The target is an antibiotic biosynthesis monooxygenase from Planctomycetaceae.

Target sequence: MIYVNVLLTVREAADVPEIRQLLQKQGELSRAEPGCLRFEVYQSKNDSKVFILNEHWESQTALDAHRLAEAYTTIYVPRVLPRVDRVPHPSGLVQ

Starting nanobody, numbered sequentially along the chain: QVQLVESGGGSVQPGESLRLSCQASGRGFNIIWMAWYRQAPGKQRELVARISSKDLIKYGDSAWGRFTISRDNTRNTVYLQMTSLNVEDTAVYYCNGLFSDADNQFNIYDYWGRGTQVTVSS

Predicted structure:
Amino acid sequence: MIYVNVLLTVREAADVPEIRQLLQKQGELSRAEPGCLRFEVYQSKNDSKVFILNEHWESQTALDAHRLAEAYTTIYVPRVLPRVDRVPHPSGLVQ
Amino acid sequence: QVQLVESGGGSVQPGESLRLSCQASGRGFNIIWMAWYRQAPGKQRELVARISSKDLIKYGDSAWGRFTISRDNTRNTVYLQMTSLNVEDTAVYYCNGLFSDADNQFNIYDYWGRGTQVTVSS
């Protein structure tokens, strides 16, 4: 089980509406991928430039496949990443 | 950091072949995938081919059946073998790659080469 919490901060306020739509589509596509157990996109209510990706992957194989899939290769890498500051937080579940 | 250097572009006649090369140089990275894109004048950049570090390959519509992507792990190099070239293949061809830090797979970054011109004309 791989847990990742990713903080994305949009650099330019004018890009926020497009980035929000792109991340929505990325979430839809990612949730349909084999081995994706959770993919949730949150936008901060305190700062509209800030998004949080909460990701659960069944295995390293599923995460590796995600990096080659439609969401990652056609949306995330070419259209989102150039316009955000990204801070990944691979995580352990606290129960 | 990673630098991507393309080579092998040039001018050829219709029906001929070219092989493009792109070497990823630098230290402390893993290759997630490398790719070739192209951009003809007045057109949007489009995927030609992508190959992962595990040899999973995706071809764009324009490449299907005529182009072959391959890699050489010992040189961190990808190749695009282009055959049966025609005038519509005239474009700047760009190397692209997604990488991670060698010691942290969650730190990812995307790099582009400067491009190499391919011209197909009689």

Every structure and binding outcome described here is a computational prediction rather than a measurement.

## Variant 1: positions 105 and 106

In the nanobody's CDR3, glutamine 105 changes to aspartate and phenylalanine 106 to tyrosine. Computed binding goes down sharply.

Gln105 hydrogen-bonds to the target's Gln60 and Arg67, whereas the shorter aspartate only grazes Arg67. Phe106 nestles among the target's Ile2, Val4, Leu63, Pro88 and Pro90, and its backbone hydrogen-bonds to Arg86. Tyrosine keeps only Val4 and Pro90, perhaps because its hydroxyl suits this nonpolar pocket poorly. Either substitution could be responsible, and neither is kept.

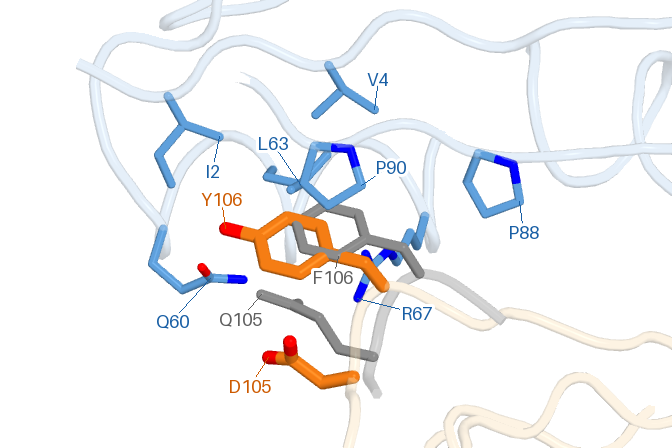
Phenylalanine 106 to tyrosine and glutamine 105 to aspartate near the target's Val4, Gln60, Arg67 and Pro90, with old side chains gray, new ones orange and target residues blue. In every panel, a dashed line is a polar contact in that particular model; only those that persist from model to model count as bonds in the text.

## Variant 2: position 110

Aspartate 110 in CDR3 changes to asparagine, and computed binding goes up.

Both side chains rest against the target's Val77, and the binder's Trp33 gains contact with the target's Thr73. A neutral amide is probably easier than a charged carboxylate to place beside a nonpolar valine. This becomes the best design so far.

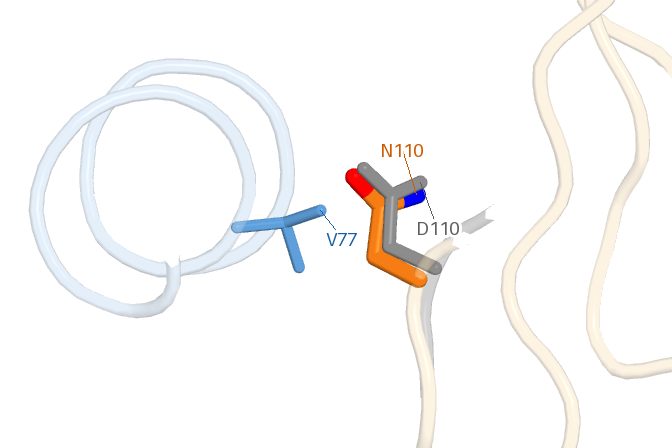
Aspartate 110 to asparagine beside the target's Val77.

## Variant 3: position 105

Glutamine 105 changes to lysine. Computed binding goes down relative to the best design so far.

Lysine touches the target's Gln60 and preserves the backbone hydrogen bond to Arg67, but the side-chain hydrogen bonds to both disappear. Glutamine can donate and accept, while lysine only donates and brings a positive charge near the arginine, which may explain the loss. Gln105 stays.

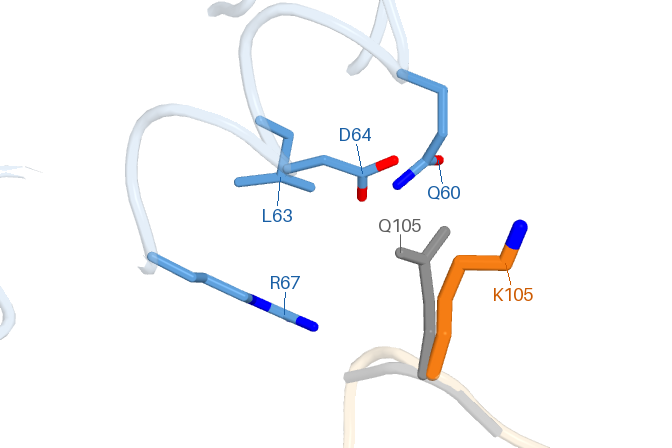
Glutamine 105 to lysine near the target's Gln60, Leu63, Asp64 and Arg67.

## Variant 4: positions 33, 50 and 108

Tryptophan 33 in CDR1 changes to threonine, arginine 50 in CDR2 to tyrosine, and isoleucine 108 in CDR3 to aspartate. Computed binding goes down steeply.

The nanobody has no reliable predicted placement, so only the old contacts offer clues. Trp33 hydrogen-bonds to the backbone of the target's Arg67 and touches Leu68, Thr73 and Val77, while Arg50 leans on Thr73. Ile108 lies against the target's Tyr72, Leu81 and Arg86, where a charge could be costly to bury. The effects cannot be separated, and all three substitutions are dropped.

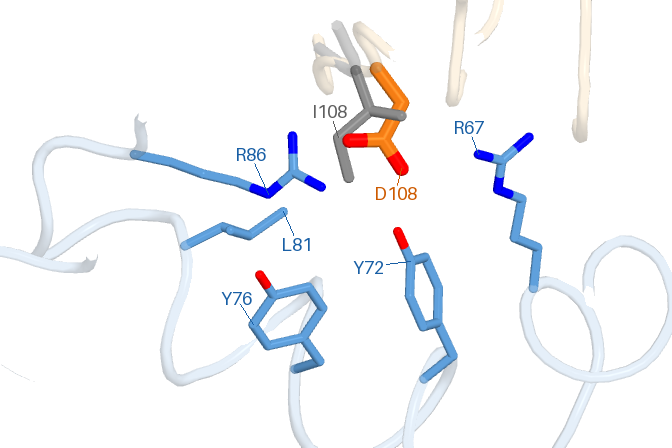
Isoleucine 108 to aspartate near the target's Tyr72, Leu81 and Arg86, with the variant laid onto the earlier design's pose.

## Variant 5: positions 50, 98 and 106

Arginine 50 changes to glutamine and, in CDR3, leucine 98 to glycine and phenylalanine 106 to leucine. Again computed binding goes down a long way.

The nanobody shifts on the target. Gln50 trades packing on the target's Thr73 for a hydrogen bond to the Arg67 backbone. Glycine, lacking a side chain, gives up Leu98's contacts with the target's Tyr72 and Val77, and Leu106 reaches only Pro90. The combined loss of nonpolar packing is a plausible cause, and the variant is set aside.

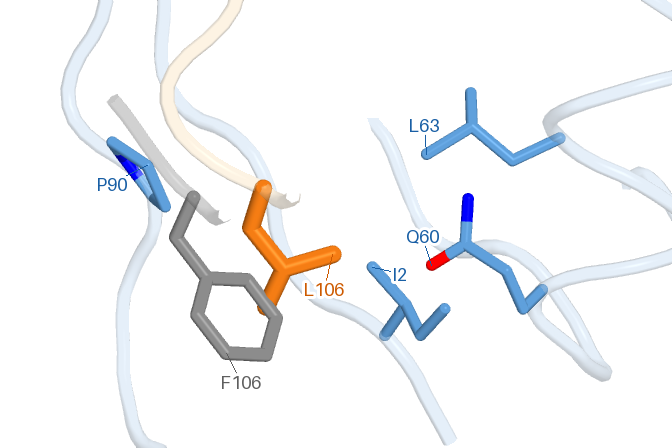
Phenylalanine 106 to leucine near the target's Ile2, Leu63 and Pro90, with the old binder laid onto the new pose.

## Variant 6: position 108

Isoleucine 108 changes to phenylalanine, and computed binding goes far down.

The ring touches the same target residues as isoleucine: Tyr72, Leu81 and Arg86. The contacts therefore do not explain the drop, though a bulky, flat side chain may fit this space less comfortably. Ile108 is retained.

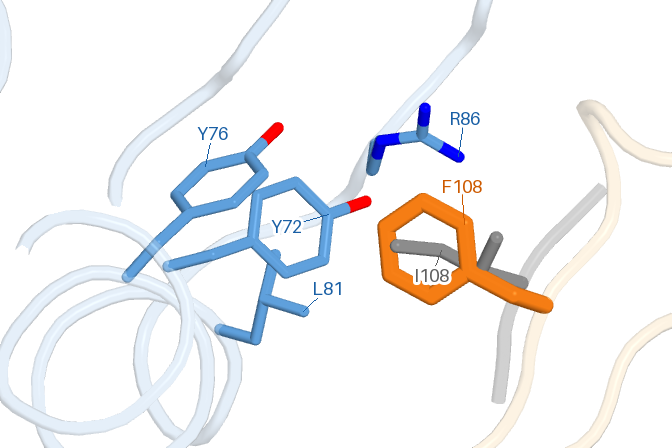
Isoleucine 108 to phenylalanine among the target's Tyr72, Tyr76, Leu81 and Arg86.

## Variant 7: positions 32, 52 and 54

Isoleucine 32 in CDR1 changes to phenylalanine and, in CDR2, serine 52 to threonine and lysine 54 to alanine. Computed binding goes down markedly.

Phe32 still meets the target's Arg67, and Thr52 still meets Leu68. Alanine, however, cannot replace Lys54's salt bridge to the target's Asp64, and the binder's Trp33 loses contact with Leu68. Either loss, or crowding by the larger side chains, could contribute. Nothing is carried forward.

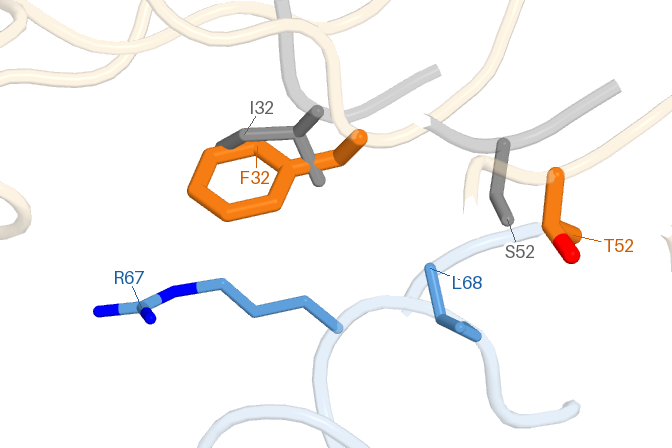
Isoleucine 32 to phenylalanine and serine 52 to threonine beside the target's Arg67 and Leu68.

## Variant 8: position 106

Phenylalanine 106 changes to leucine, this time alone. Computed binding goes down heavily.

No dependable pose emerges. Leucine is nonpolar but probably too small to span the target's pocket from Ile2 and Val4 to Leu63, Pro88 and Pro90. This substitution could by itself account for the drop in variant 5. Phe106 remains.

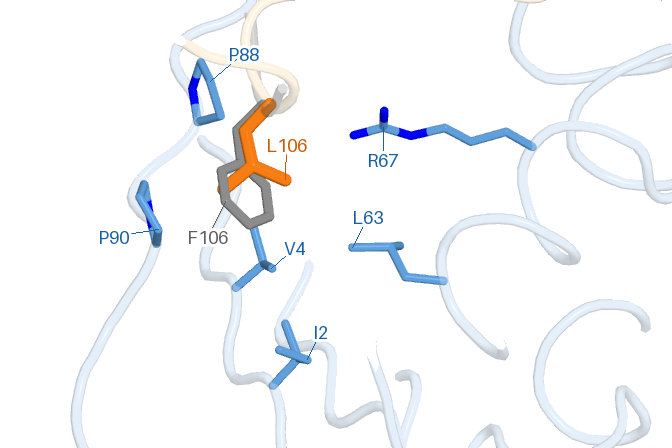
Phenylalanine 106 to leucine near the target's Ile2, Val4, Leu63, Pro88 and Pro90.

## Variant 9: positions 33 and 56

Tryptophan 33 changes to tyrosine, and leucine 56 in CDR2 to isoleucine. With this pair, computed binding goes up.

Tyr33 keeps the target's Leu68 and Thr73 but gives up Val77 and the hydrogen bond to the Arg67 backbone. Ile56 sits against Leu68, which Leu56 only brushes in the preceding best design, and the binder's Arg50 gains a hydrogen bond to the Leu68 backbone. A closer fit around this target leucine may be the benefit. Both substitutions enter the best design so far.

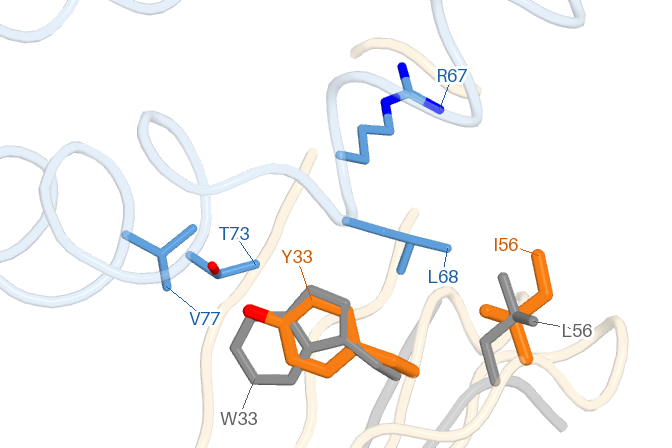
Tryptophan 33 to tyrosine and leucine 56 to isoleucine near the target's Arg67, Leu68, Thr73 and Val77.

## Variant 10: position 56

Isoleucine 56 changes to valine, and computed binding stays about level.

Valine also contacts the target's Leu68, suggesting that either branched side chain covers this spot adequately. With no clear gain, Ile56 stays.

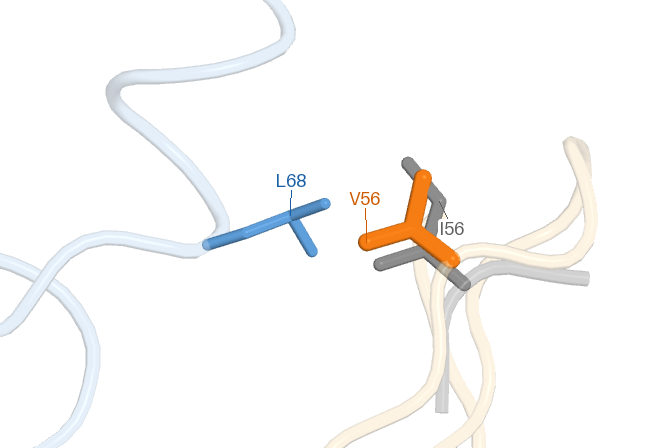
Isoleucine 56 to valine beside the target's Leu68.

## Variant 11: positions 105 and 110

Glutamine 105 changes to histidine and asparagine 110 to tyrosine. Computed binding goes down by a wide margin.

His105 keeps only the backbone hydrogen bond to the target's Arg67. Tyr110 retains the target's Val77 and adds Pro78. Losing glutamine's side-chain hydrogen bonds fits the pattern of variants 1 and 3, although the tyrosine may also do harm. Both are discarded.

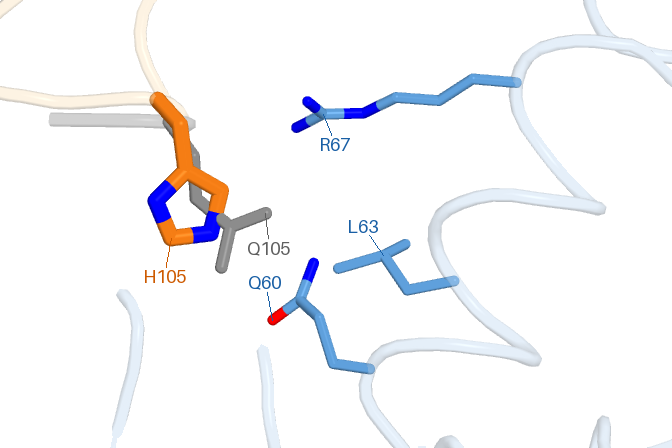
Glutamine 105 to histidine near the target's Gln60, Leu63 and Arg67.

## Variant 12: positions 32 and 108

When isoleucine 32 changes to glutamate and isoleucine 108 to tyrosine, computed binding goes down sharply.

The predicted placement becomes uncertain. Glutamate might seem a natural partner for the target's Arg67, which Ile32 touches, but there is no evidence that they pair. Tyr108 may share the difficulty of the ring in variant 6. Both isoleucines are retained.

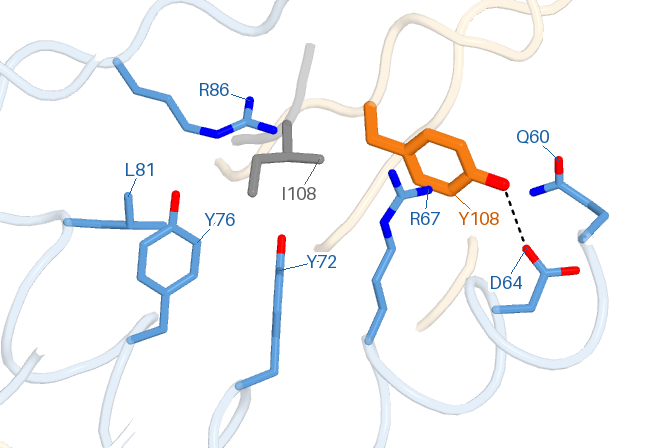
Isoleucine 108 to tyrosine near the target's Arg67, Tyr72, Leu81 and Arg86.

## Variant 13: position 31

Isoleucine 31 in CDR1 changes to valine. Computed binding is essentially unchanged.

Neither side chain makes lasting contact with the target, so trimming a methyl group probably matters little. The best design so far keeps Ile31.

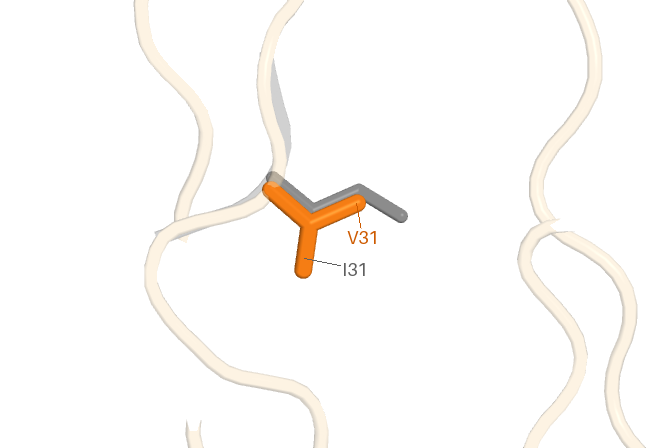
Isoleucine 31 to valine, with no target residue close enough to be drawn.

## Variant 14: positions 33 and 52

Tyrosine 33 changes to leucine and serine 52 to tyrosine. Computed binding goes down steeply.

Leu33 lets go of the target's Leu68 and Thr73, and Tyr52 now touches both. Meanwhile, the binder's Ile32 loses the target's Arg67, Arg50 loses its hydrogen bond to Leu68, and Ile108 loses Tyr72. A large ring replacing a small serine may push its neighbors out of place, though its effect is not isolated. The variant is dropped.

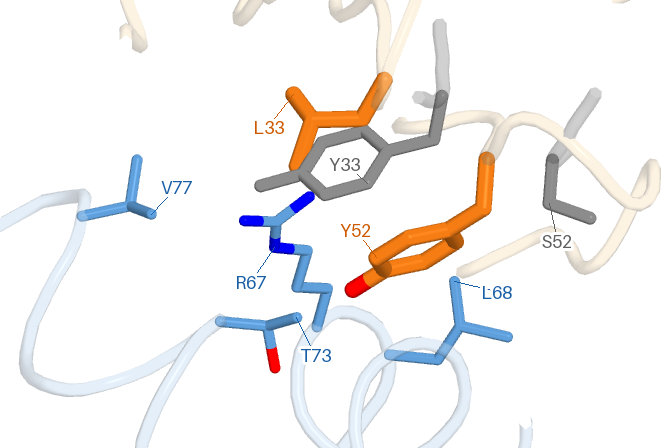
Serine 52 to tyrosine and tyrosine 33 to leucine near the target's Arg67, Leu68, Thr73 and Val77.

## Variant 15: positions 32, 98 and 106

Isoleucine 32 changes to phenylalanine, leucine 98 to lysine, and phenylalanine 106 to methionine. Computed binding goes far down.

The prediction settles on no trustworthy arrangement. Lysine would put a charge where Leu98 meets the target's Tyr72 and Val77, and flexible methionine may fill the Phe106 pocket poorly. Phe32 could also contribute. None is kept.

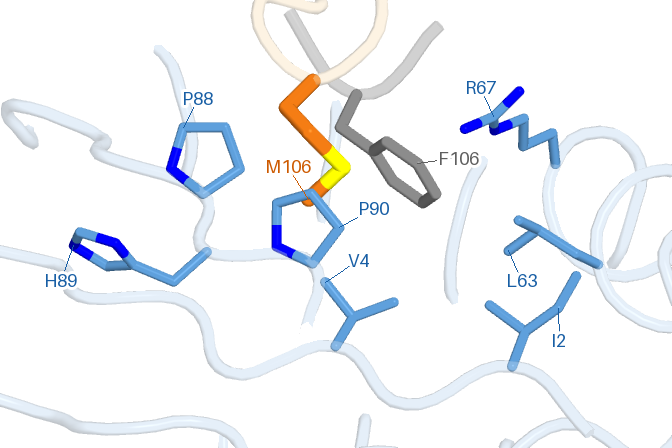
Phenylalanine 106 to methionine near the target's Ile2, Val4, Leu63 and Pro90, with the variant laid onto the earlier design's pose.

## Variant 16: positions 29, 31 and 33

Within CDR1, phenylalanine 29 changes to leucine, isoleucine 31 to valine, and tyrosine 33 to threonine. Computed binding goes up.

Positions 29 and 31 make no lasting target contact before or after. Thr33 loses the target's Thr73 and only skims Leu68. The binder's framework residue Tyr37 now hydrogen-bonds to the Thr73 backbone and meets Val77 and Pro78, while Ile108 releases the target's Tyr72 and Leu81, and Asn110 stops packing on Val77.

A smaller CDR1 may let the framework settle closer, but no single substitution can be credited. Thr33 also appears in variant 4, so its effect may depend on its companions. All three substitutions are kept.

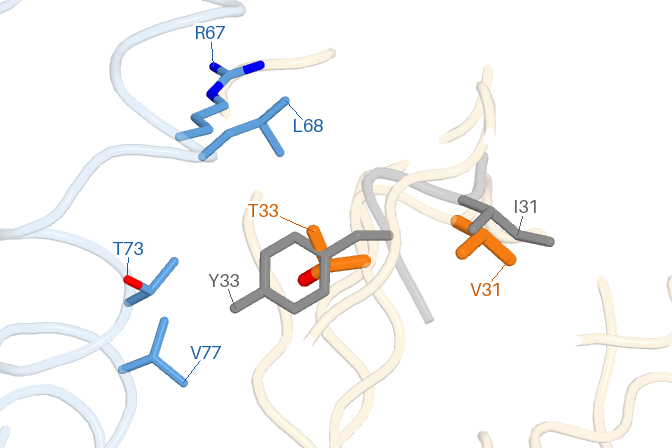
Tyrosine 33 to threonine and isoleucine 31 to valine, shown with the target's Arg67, Leu68, Thr73 and Val77.

## The resulting design

Variant 16 is the best overall, with a confidently modelled interface and computed binding far above that of the start. It carries Leu29, Val31, Thr33, Ile56 and Asn110.

Final sequence: QVQLVESGGGSVQPGESLRLSCQASGRGLNVITMAWYRQAPGKQRELVARISSKDIIKYGDSAWGRFTISRDNTRNTVYLQMTSLNVEDTAVYYCNGLFSDADNQFNIYNYWGRGTQVTVSS

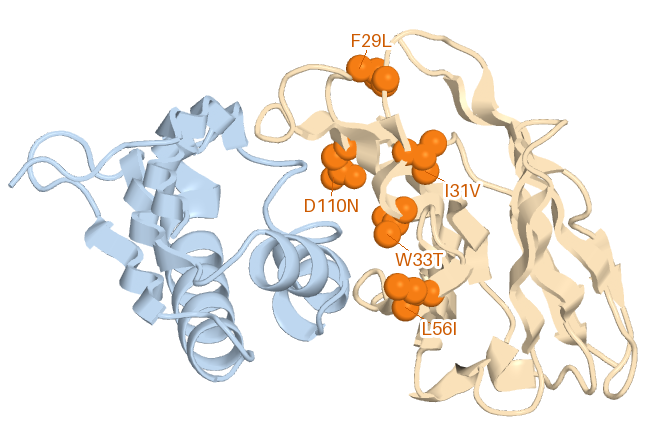
The whole final complex, with the target pale blue, the binder pale orange and side chains that differ from the start as orange spheres.

The predictions favor a CDR3 built around Phe106, which fills the target's Ile2, Val4, Leu63, Pro88 and Pro90 pocket, and Gln105, whose amide hydrogen-bonds to the target's Gln60 and Arg67. They also favor aliphatic side chains at binder positions 108 and 98, with isoleucine against the target's Arg86 and leucine against Tyr72 and Val77. At 110, neutral asparagine is preferred to aspartate, and in the final model it hydrogen-bonds to the target's Val77 backbone and touches Leu81.

Along the target's helical face, the favored binder places Ile32 on Arg67 and surrounds Leu68 with Arg50, a small Ser52, and isoleucine or valine at 56. Position 33 need not be aromatic. The framework extends the modelled interface: Tyr37 and Trp112 cover the target's Val77 and Pro78, Leu47 meets Thr74, and Gln44 meets Arg79. In CDR2, Lys58 forms a salt bridge with the target's Glu70.

The predictions argue most clearly against replacing the binder's Phe106 or Gln105 and against a ring at 108. Charges at 98 or 108 and larger side chains at 32 or 52 also look unfavorable, though that evidence comes only from combined substitutions.